The target is UPF0292 protein MJ1624 from Methanocaldococcus jannaschii.

Target sequence: MRRDEYFEKLLEVIEELKIEAEEKPIIVEGKRDVESLEKLGVEGTFIIIAKTPIYLIADELVRKRVKEVILLTDFDRRGRMLAKAIIEEFRHRGIKVNTKIRHEIFIYTNSGIRDIESLFSYVNKRLF

Starting minibinder: MKRKLFPVVLDVKKGDVSFKRIAFFPRSVSVEERKKKALESLKRFLKRKGIKFSDVKVKIRVLD

Predicted complex (target, then binder):
């Protein structure tokens, strides 16, 4: 698939994320990830995992009766290990972890970013 | 590359702080509707952040 076709699919994934985020919290690693997503027009509830143990985040989500979250941790080894830990913990609590959007972002940026923090800059550079 | 989604770029300033937002629309959405929807999204964002829309300056660019 040509690089230009990947970029169009990336934009479609970002629009899907906006829709999904209307009802589902987004889990990110840090504040700069939130800033990047907000610049792309993503609105919603952001949960920054770097500040709080995963089990405490899960406890709060259960109390709020949240059934599904969108996982957007970094694409490097540490981010993949965090993703596995979140998926396992949340599965035990009956919380679905949507990983599809994270995977599609990784694919359609052609592995060209290591984190969500870089997503806005990636998109912005390719518009012009 | 031919785009299917077309950006509207909002350059937003409040005092010394500035930032950019980008929204994407299919070609079938008129330029006026794209601007309207992008501004509505910005207003919702500002309201969530406790910022009055009257306190910001917005420059709108519609890109082909």
């Amino acid at each position: 698939m040509r690089r230009d076709e990947y970029f169009e699919k990336l934009l479609e994934v970002i629009e899907e994320l906006k829709i999904e985020a209307e009802e589902k919290p987004i889990i990110v690693e840090g504040k700069r990830d939130v800033e990047s997503l907000e610049k792309l027009g993503v609105e919603g509830t952001f949960i920054i995992i770097a500040k709080t143990p995963i089990y405490l985040i899960a406890d709060e989500l259960v109390r709020k009766r949240v059934k599904e979250v969108i996982l957007l941790t970094d694409f490097d080894r540490r981010g993949r290990m965090l993703a596995k830990a979140i998926i396992e913990e949340f599965r035990h609590r009956g919380i679905k972890v949507n990983t599809k959007i994270r995977h599609e972002i990784f694919i359609y940026t052609n592995s060209g970013i290591r984190d969500i923090e870089s997503l806005f800059s990636y998109v912005n550079k390719r518009l012009f | 590359m031919k785009r299917k989604l077309f950006p509207v770029v909002l350059d937003v300033k409040k005092g010394d702080v500035s930032f950019k937002r980008i929204a994407f629309f299919p070609r079938s959405v008129s330029v006026e509707e794209r601007k309207k929807k992008a501004l509505e999204s910005l207003k919702r964002f500002l309201k969530r952040k406790g910022i009055k829309f009257s306190d910001v300056k917005v420059k709108i660019r519609v890109l082909d």

Every structure and binding outcome here is a computed prediction, not a measurement.

Round 1 tries K4R+P7F+S41Y, a variant predicted to bind far worse, so it is dropped. In the starting binder, the backbone of loop residue Lys4 hydrogen-bonds to target Glu8, Pro7 on the first strand rests against target Leu127, and Ser41 on the helix hydrogen-bonds to target Glu43. The variant has no reliable placement, so no single change can be blamed.

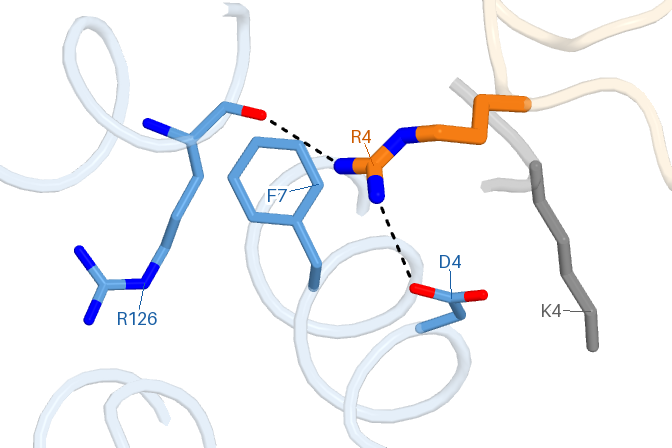
K4R near target Asp4, Phe7 and Arg126, with the old binder overlaid on the new pose, the old side chain gray, the new one orange and target residues blue. Only one of the repeated predictions is pictured each time, with dashes for its possible hydrogen bonds; the description keeps to bonds found in a majority of the models.

In round 2, K2Y is likely neutral for binding, and the starting design stays. Lys2, in the binder's opening loop, has no steady partner, and tyrosine only grazes target Glu8. Its neighbors gain contacts with the target's N-terminus, perhaps offsetting those lost by binder Phe24 and Arg48.

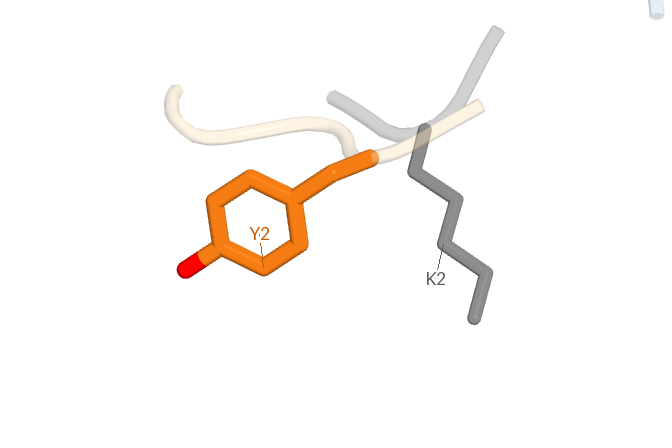
K2Y, with the old binder overlaid on the new pose and no target residue close enough to draw.

Round 3's R3F+I22Y+S41L would, on this prediction, make binding far weaker. Binder Ile22, on the second strand, pairs its backbone with target Lys39 and nestles against target Phe120, Asn124 and Leu127. A bulky tyrosine may not fit there, but with two other changes and no trustworthy pose, that is a guess.

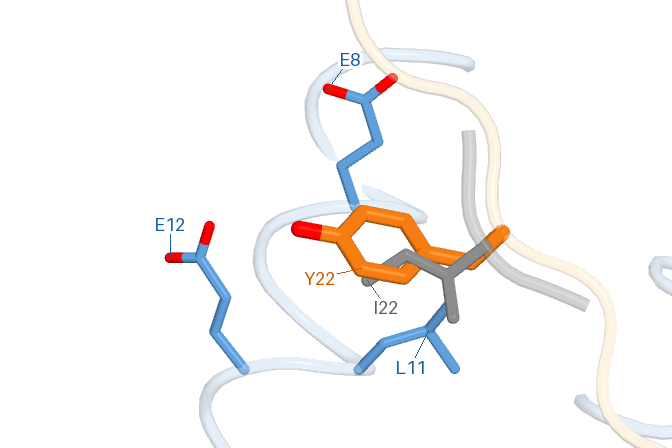
I22Y near target Glu8, Leu11 and Glu12, with the old binder overlaid on the new pose.

For round 4's R3N+A23E+R44Y, the modelled interface binds worse. Binder Arg3 and Ala23 only brush the target, while Arg44 forms a salt bridge with target Glu43. Shedding positive charge may be costly beside these glutamates, though the variant's position is too uncertain to tell.

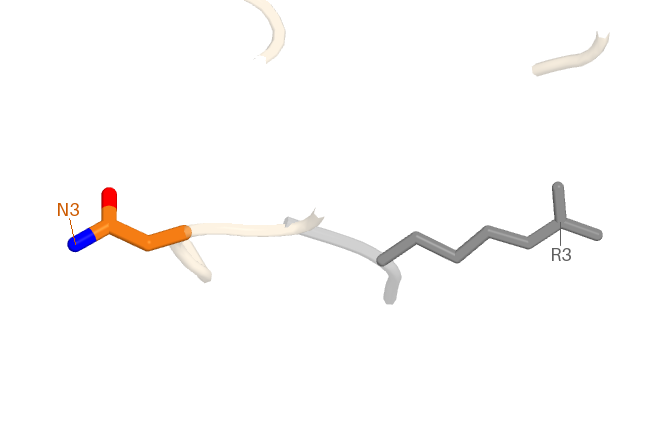
R3N, with the old binder overlaid on the new pose and no target residue within drawing range.

Round 5 brings R21M alone, and predicted binding improves greatly. Arg21, on the binder's second strand, hydrogen-bonds to the backbone of target Glu38. Methionine instead lies against target Lys39, whose long hydrocarbon stem plausibly suits a flexible, uncharged neighbor. Binder Arg48 also gains a salt bridge to target Glu38. This becomes the best design so far.

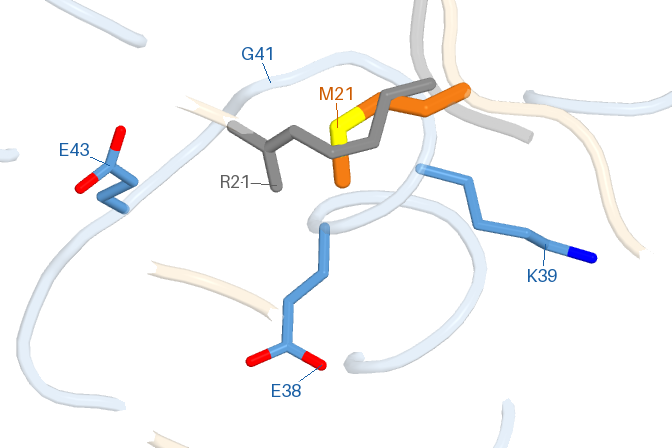
R21M beside target Glu38, Lys39, Gly41 and Glu43.

With F6V+K20Q+F45Y built in for round 6, the target is expected to find the binder a looser partner. Binder position 6 stays out of contact, Gln20 keeps target Phe120 and adds a hydrogen bond to target Asn124, and Tyr45 meets target Glu38 as phenylalanine did. However, binder Met21 loses target Lys39 and binder Leu5 loses target Glu15, which may outweigh the gains.

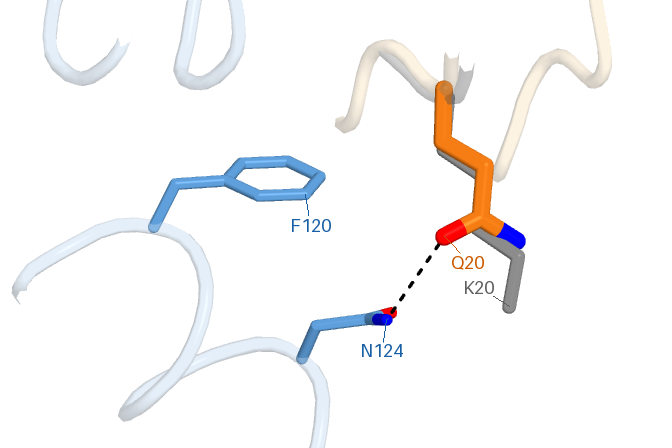
K20Q beside target Phe120 and Asn124.

Round 7's P7W+R44N+K49N variant is dropped, with far worse predicted binding. It removes the helix's salt bridges from Arg44 to target Glu43 and from Lys49 to target Glu38, and puts a large ring where Pro7 meets target Leu127. Lost charge or crowding could be responsible, but no dependable pose emerges.

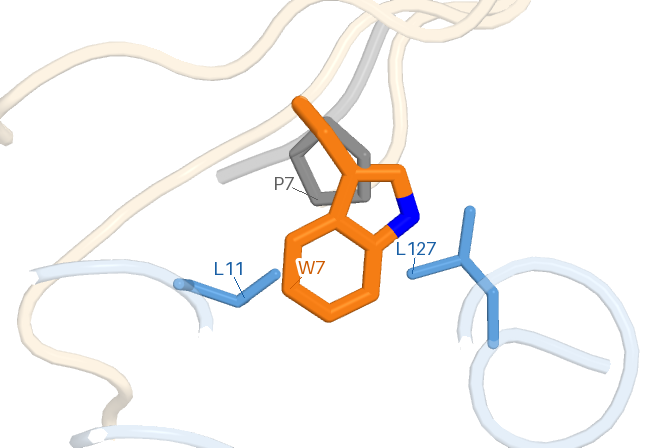
P7W beside target Leu11 and Leu127.

In round 8, V9I+M21R+F24L is likely very detrimental to binding. Binder Ile9 reaches target Phe128, but restoring Arg21 undoes round 5's contacts. On the second strand, Phe24 touches target Leu11, Val123 and Leu127; the smaller leucine keeps only Leu11 of these and picks up target Glu15. The reversal probably hurts, and thinner hydrophobic packing may add to it.

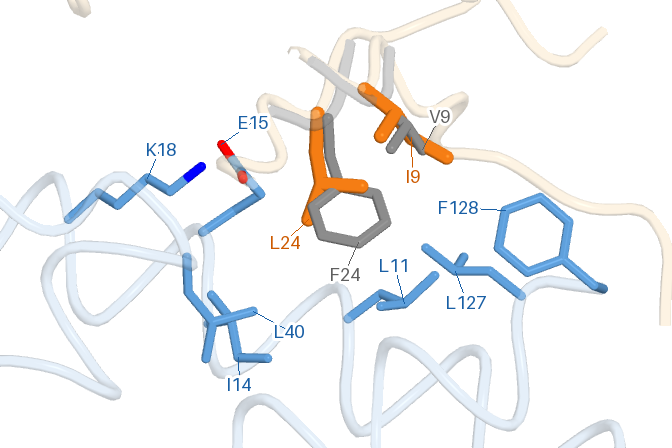
F24L and V9I among target residues including Leu11, Glu15, Leu127 and Phe128.

On round 9's prediction, R44Y+R48D+L63W would make binding much weaker. Binder Tyr44 still touches target Glu43 but cannot form a salt bridge. Arg48 had bridged target Glu38 and Glu43, whereas aspartate sets a negative charge near Glu38, presumably repelling it. On the third strand, Trp63 keeps target Phe128 but loses target Leu127.

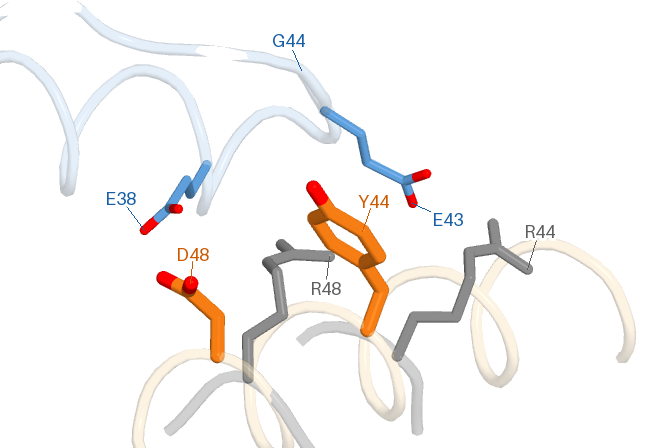
R48D and R44Y beside target Glu38, Glu43 and Gly44.

For round 10's K14H+P26L+S41Y, the computed interface binds better, and all three changes carry forward. Binder positions 14 and 26 make no steady contact before or after. Ser41 by now only skims target Gly41 and Glu43, while tyrosine lies against both and hydrogen-bonds to the backbone of target Glu38 and Val42. Its reach and hydroxyl offer the likeliest explanation, although S41Y is not tested alone and was also part of round 1's loss.

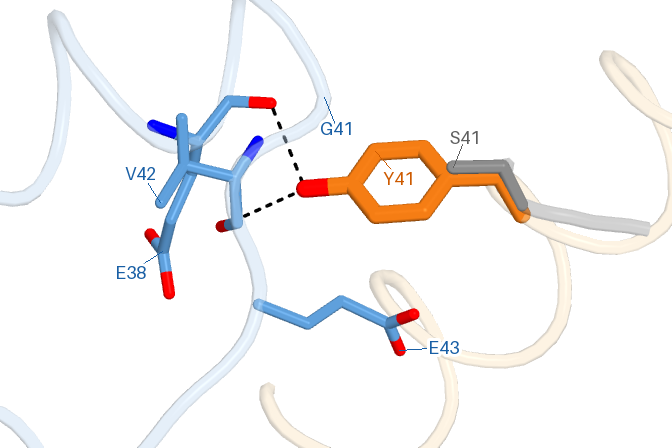
S41Y beside target Glu38, Gly41, Val42 and Glu43.

Round 11 brings M1H+K2R+F45Y+I60V, and predicted binding worsens. Binder His1 gains a hydrogen bond to target Glu12, which Arg2 also grazes, while contacts at positions 45 and 60 are unchanged. But binder Lys4 loses its salt bridge to that glutamate and sits near target Arg3, a like charge, and binder Leu5 and Phe24 lose some packing. The rearranged loop may cost more than it earns.

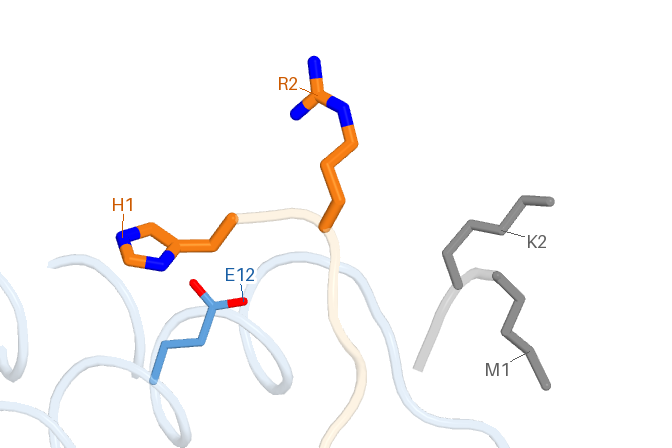
M1H and K2R near target Glu12, with the old binder overlaid on the new pose.

With A23I+V29M+F45Y+F53Y in round 12, the target is expected to find the binder a tighter partner, making this the best design so far. Binder Ile23 lightly touches target Lys18, Leu40 and Gly41, Tyr45 stays against target Glu38, and loop residues 29 and 53 have no steady partner. Binder Lys20 gains a hydrogen bond to target Asn124 as Leu63 leaves target Leu127. These small shifts do not clearly explain the gain.

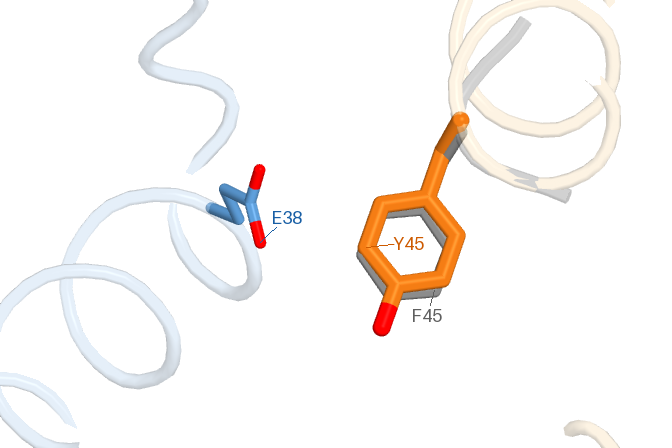
F45Y beside target Glu38.

Round 13's K20P+I23L+R61Q variant shows no real predicted gain or loss and is set aside. Binder Pro20 keeps target Phe120 but gives up the hydrogen bond to target Asn124, suggesting that bond is dispensable. Binder positions 23 and 61 had only glancing contacts to lose.

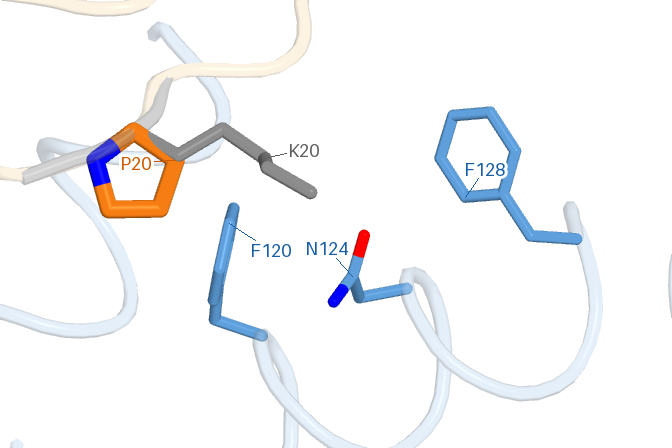
K20P beside target Phe120, Asn124 and Phe128.

In round 14, P7W+K20I+M21E+Y45H is likely to be severely detrimental to binding. The replaced residues sat against target Leu127, Phe120, Lys39 and Glu38, respectively, and the variant cannot be placed with confidence. Every aromatic tried at binder position 7 shares this fate, though always alongside other changes.

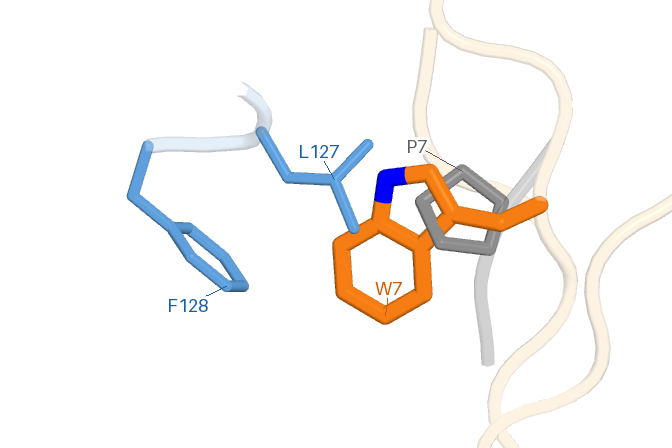
P7W beside target Leu127 and Phe128.

Round 15's Y41K+R44K+R48H would, as modelled, make binding weaker. Binder Lys41 and Lys44 both form salt bridges with target Glu43, but tyrosine's hydrogen bonds to the backbone of target Glu38 and Val42 are gone. His48, shorter and mostly uncharged, loses arginine's salt bridges. Extra charge at position 41 apparently does not make up the difference.

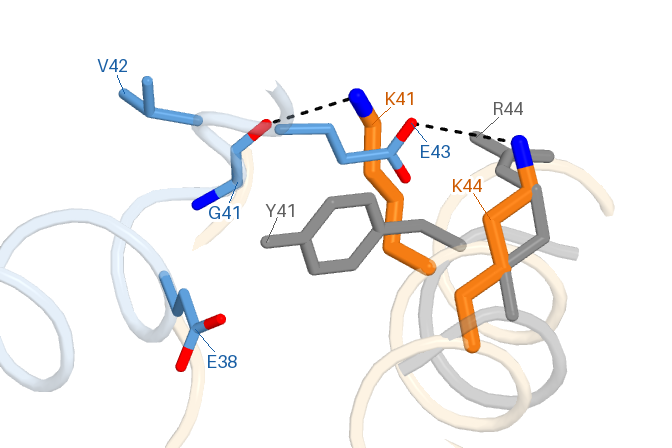
Y41K and R44K beside target Glu38, Gly41, Val42 and Glu43.

For round 16's K20Q+Y41E+K57E+R61Q, the predicted interface binds far worse. Binder Glu41 trades tyrosine's packing and hydrogen bonds for a negative charge near target Glu43, a probable source of repulsion. Gln20 keeps the bond to target Asn124 but loses target Phe120, while binder positions 57 and 61 had little or no contact.

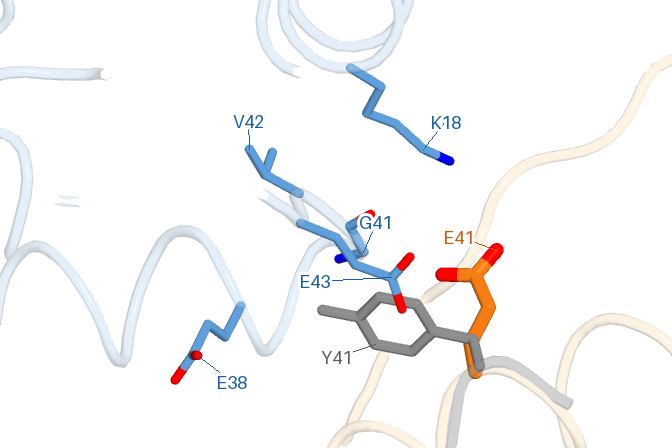
Y41E beside target Lys18, Glu38, Gly41, Val42 and Glu43.

The best design overall comes from round 12 and is predicted to bind far better than the start, with a confidently modelled interface. It carries K14H+R21M+A23I+P26L+V29M+S41Y+F45Y+F53Y.

Final sequence: MKRKLFPVVLDVKHGDVSFKMIIFFLRSMSVEERKKKALEYLKRYLKRKGIKYSDVKVKIRVLD

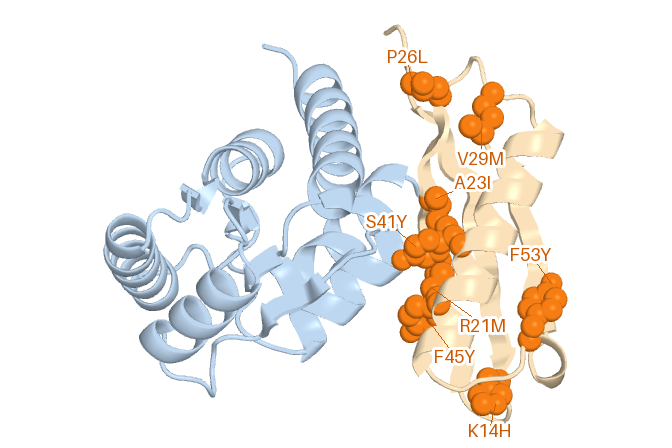
The final complex, with the target pale blue, the binder pale orange and side chains that differ from the start as orange spheres.

The predictions favor a binder with hydrophobic strands and a positively charged helix. On the strands, Leu5, Pro7, Ile22, Phe24 and Leu63 cover the target's Leu11, Phe120, Val123, Leu127 and Phe128. Methionine at binder position 21, against target Lys39, is the one improvement shown in isolation. On the helix, they favor Tyr41 reaching the target's backbone, an aromatic ring at 45, and long basic side chains at 44, 48 and 49 to pair with target Glu38 and Glu43. The binder's Arg3 and Lys4 likewise pair with target Glu8 and Glu12.

The warnings come from combined changes and are less certain, but the predictions argue against acidic residues at binder positions 41 and 48, large aromatics at 7 and 22, a smaller side chain at 24, and stripping the helix of its salt bridges.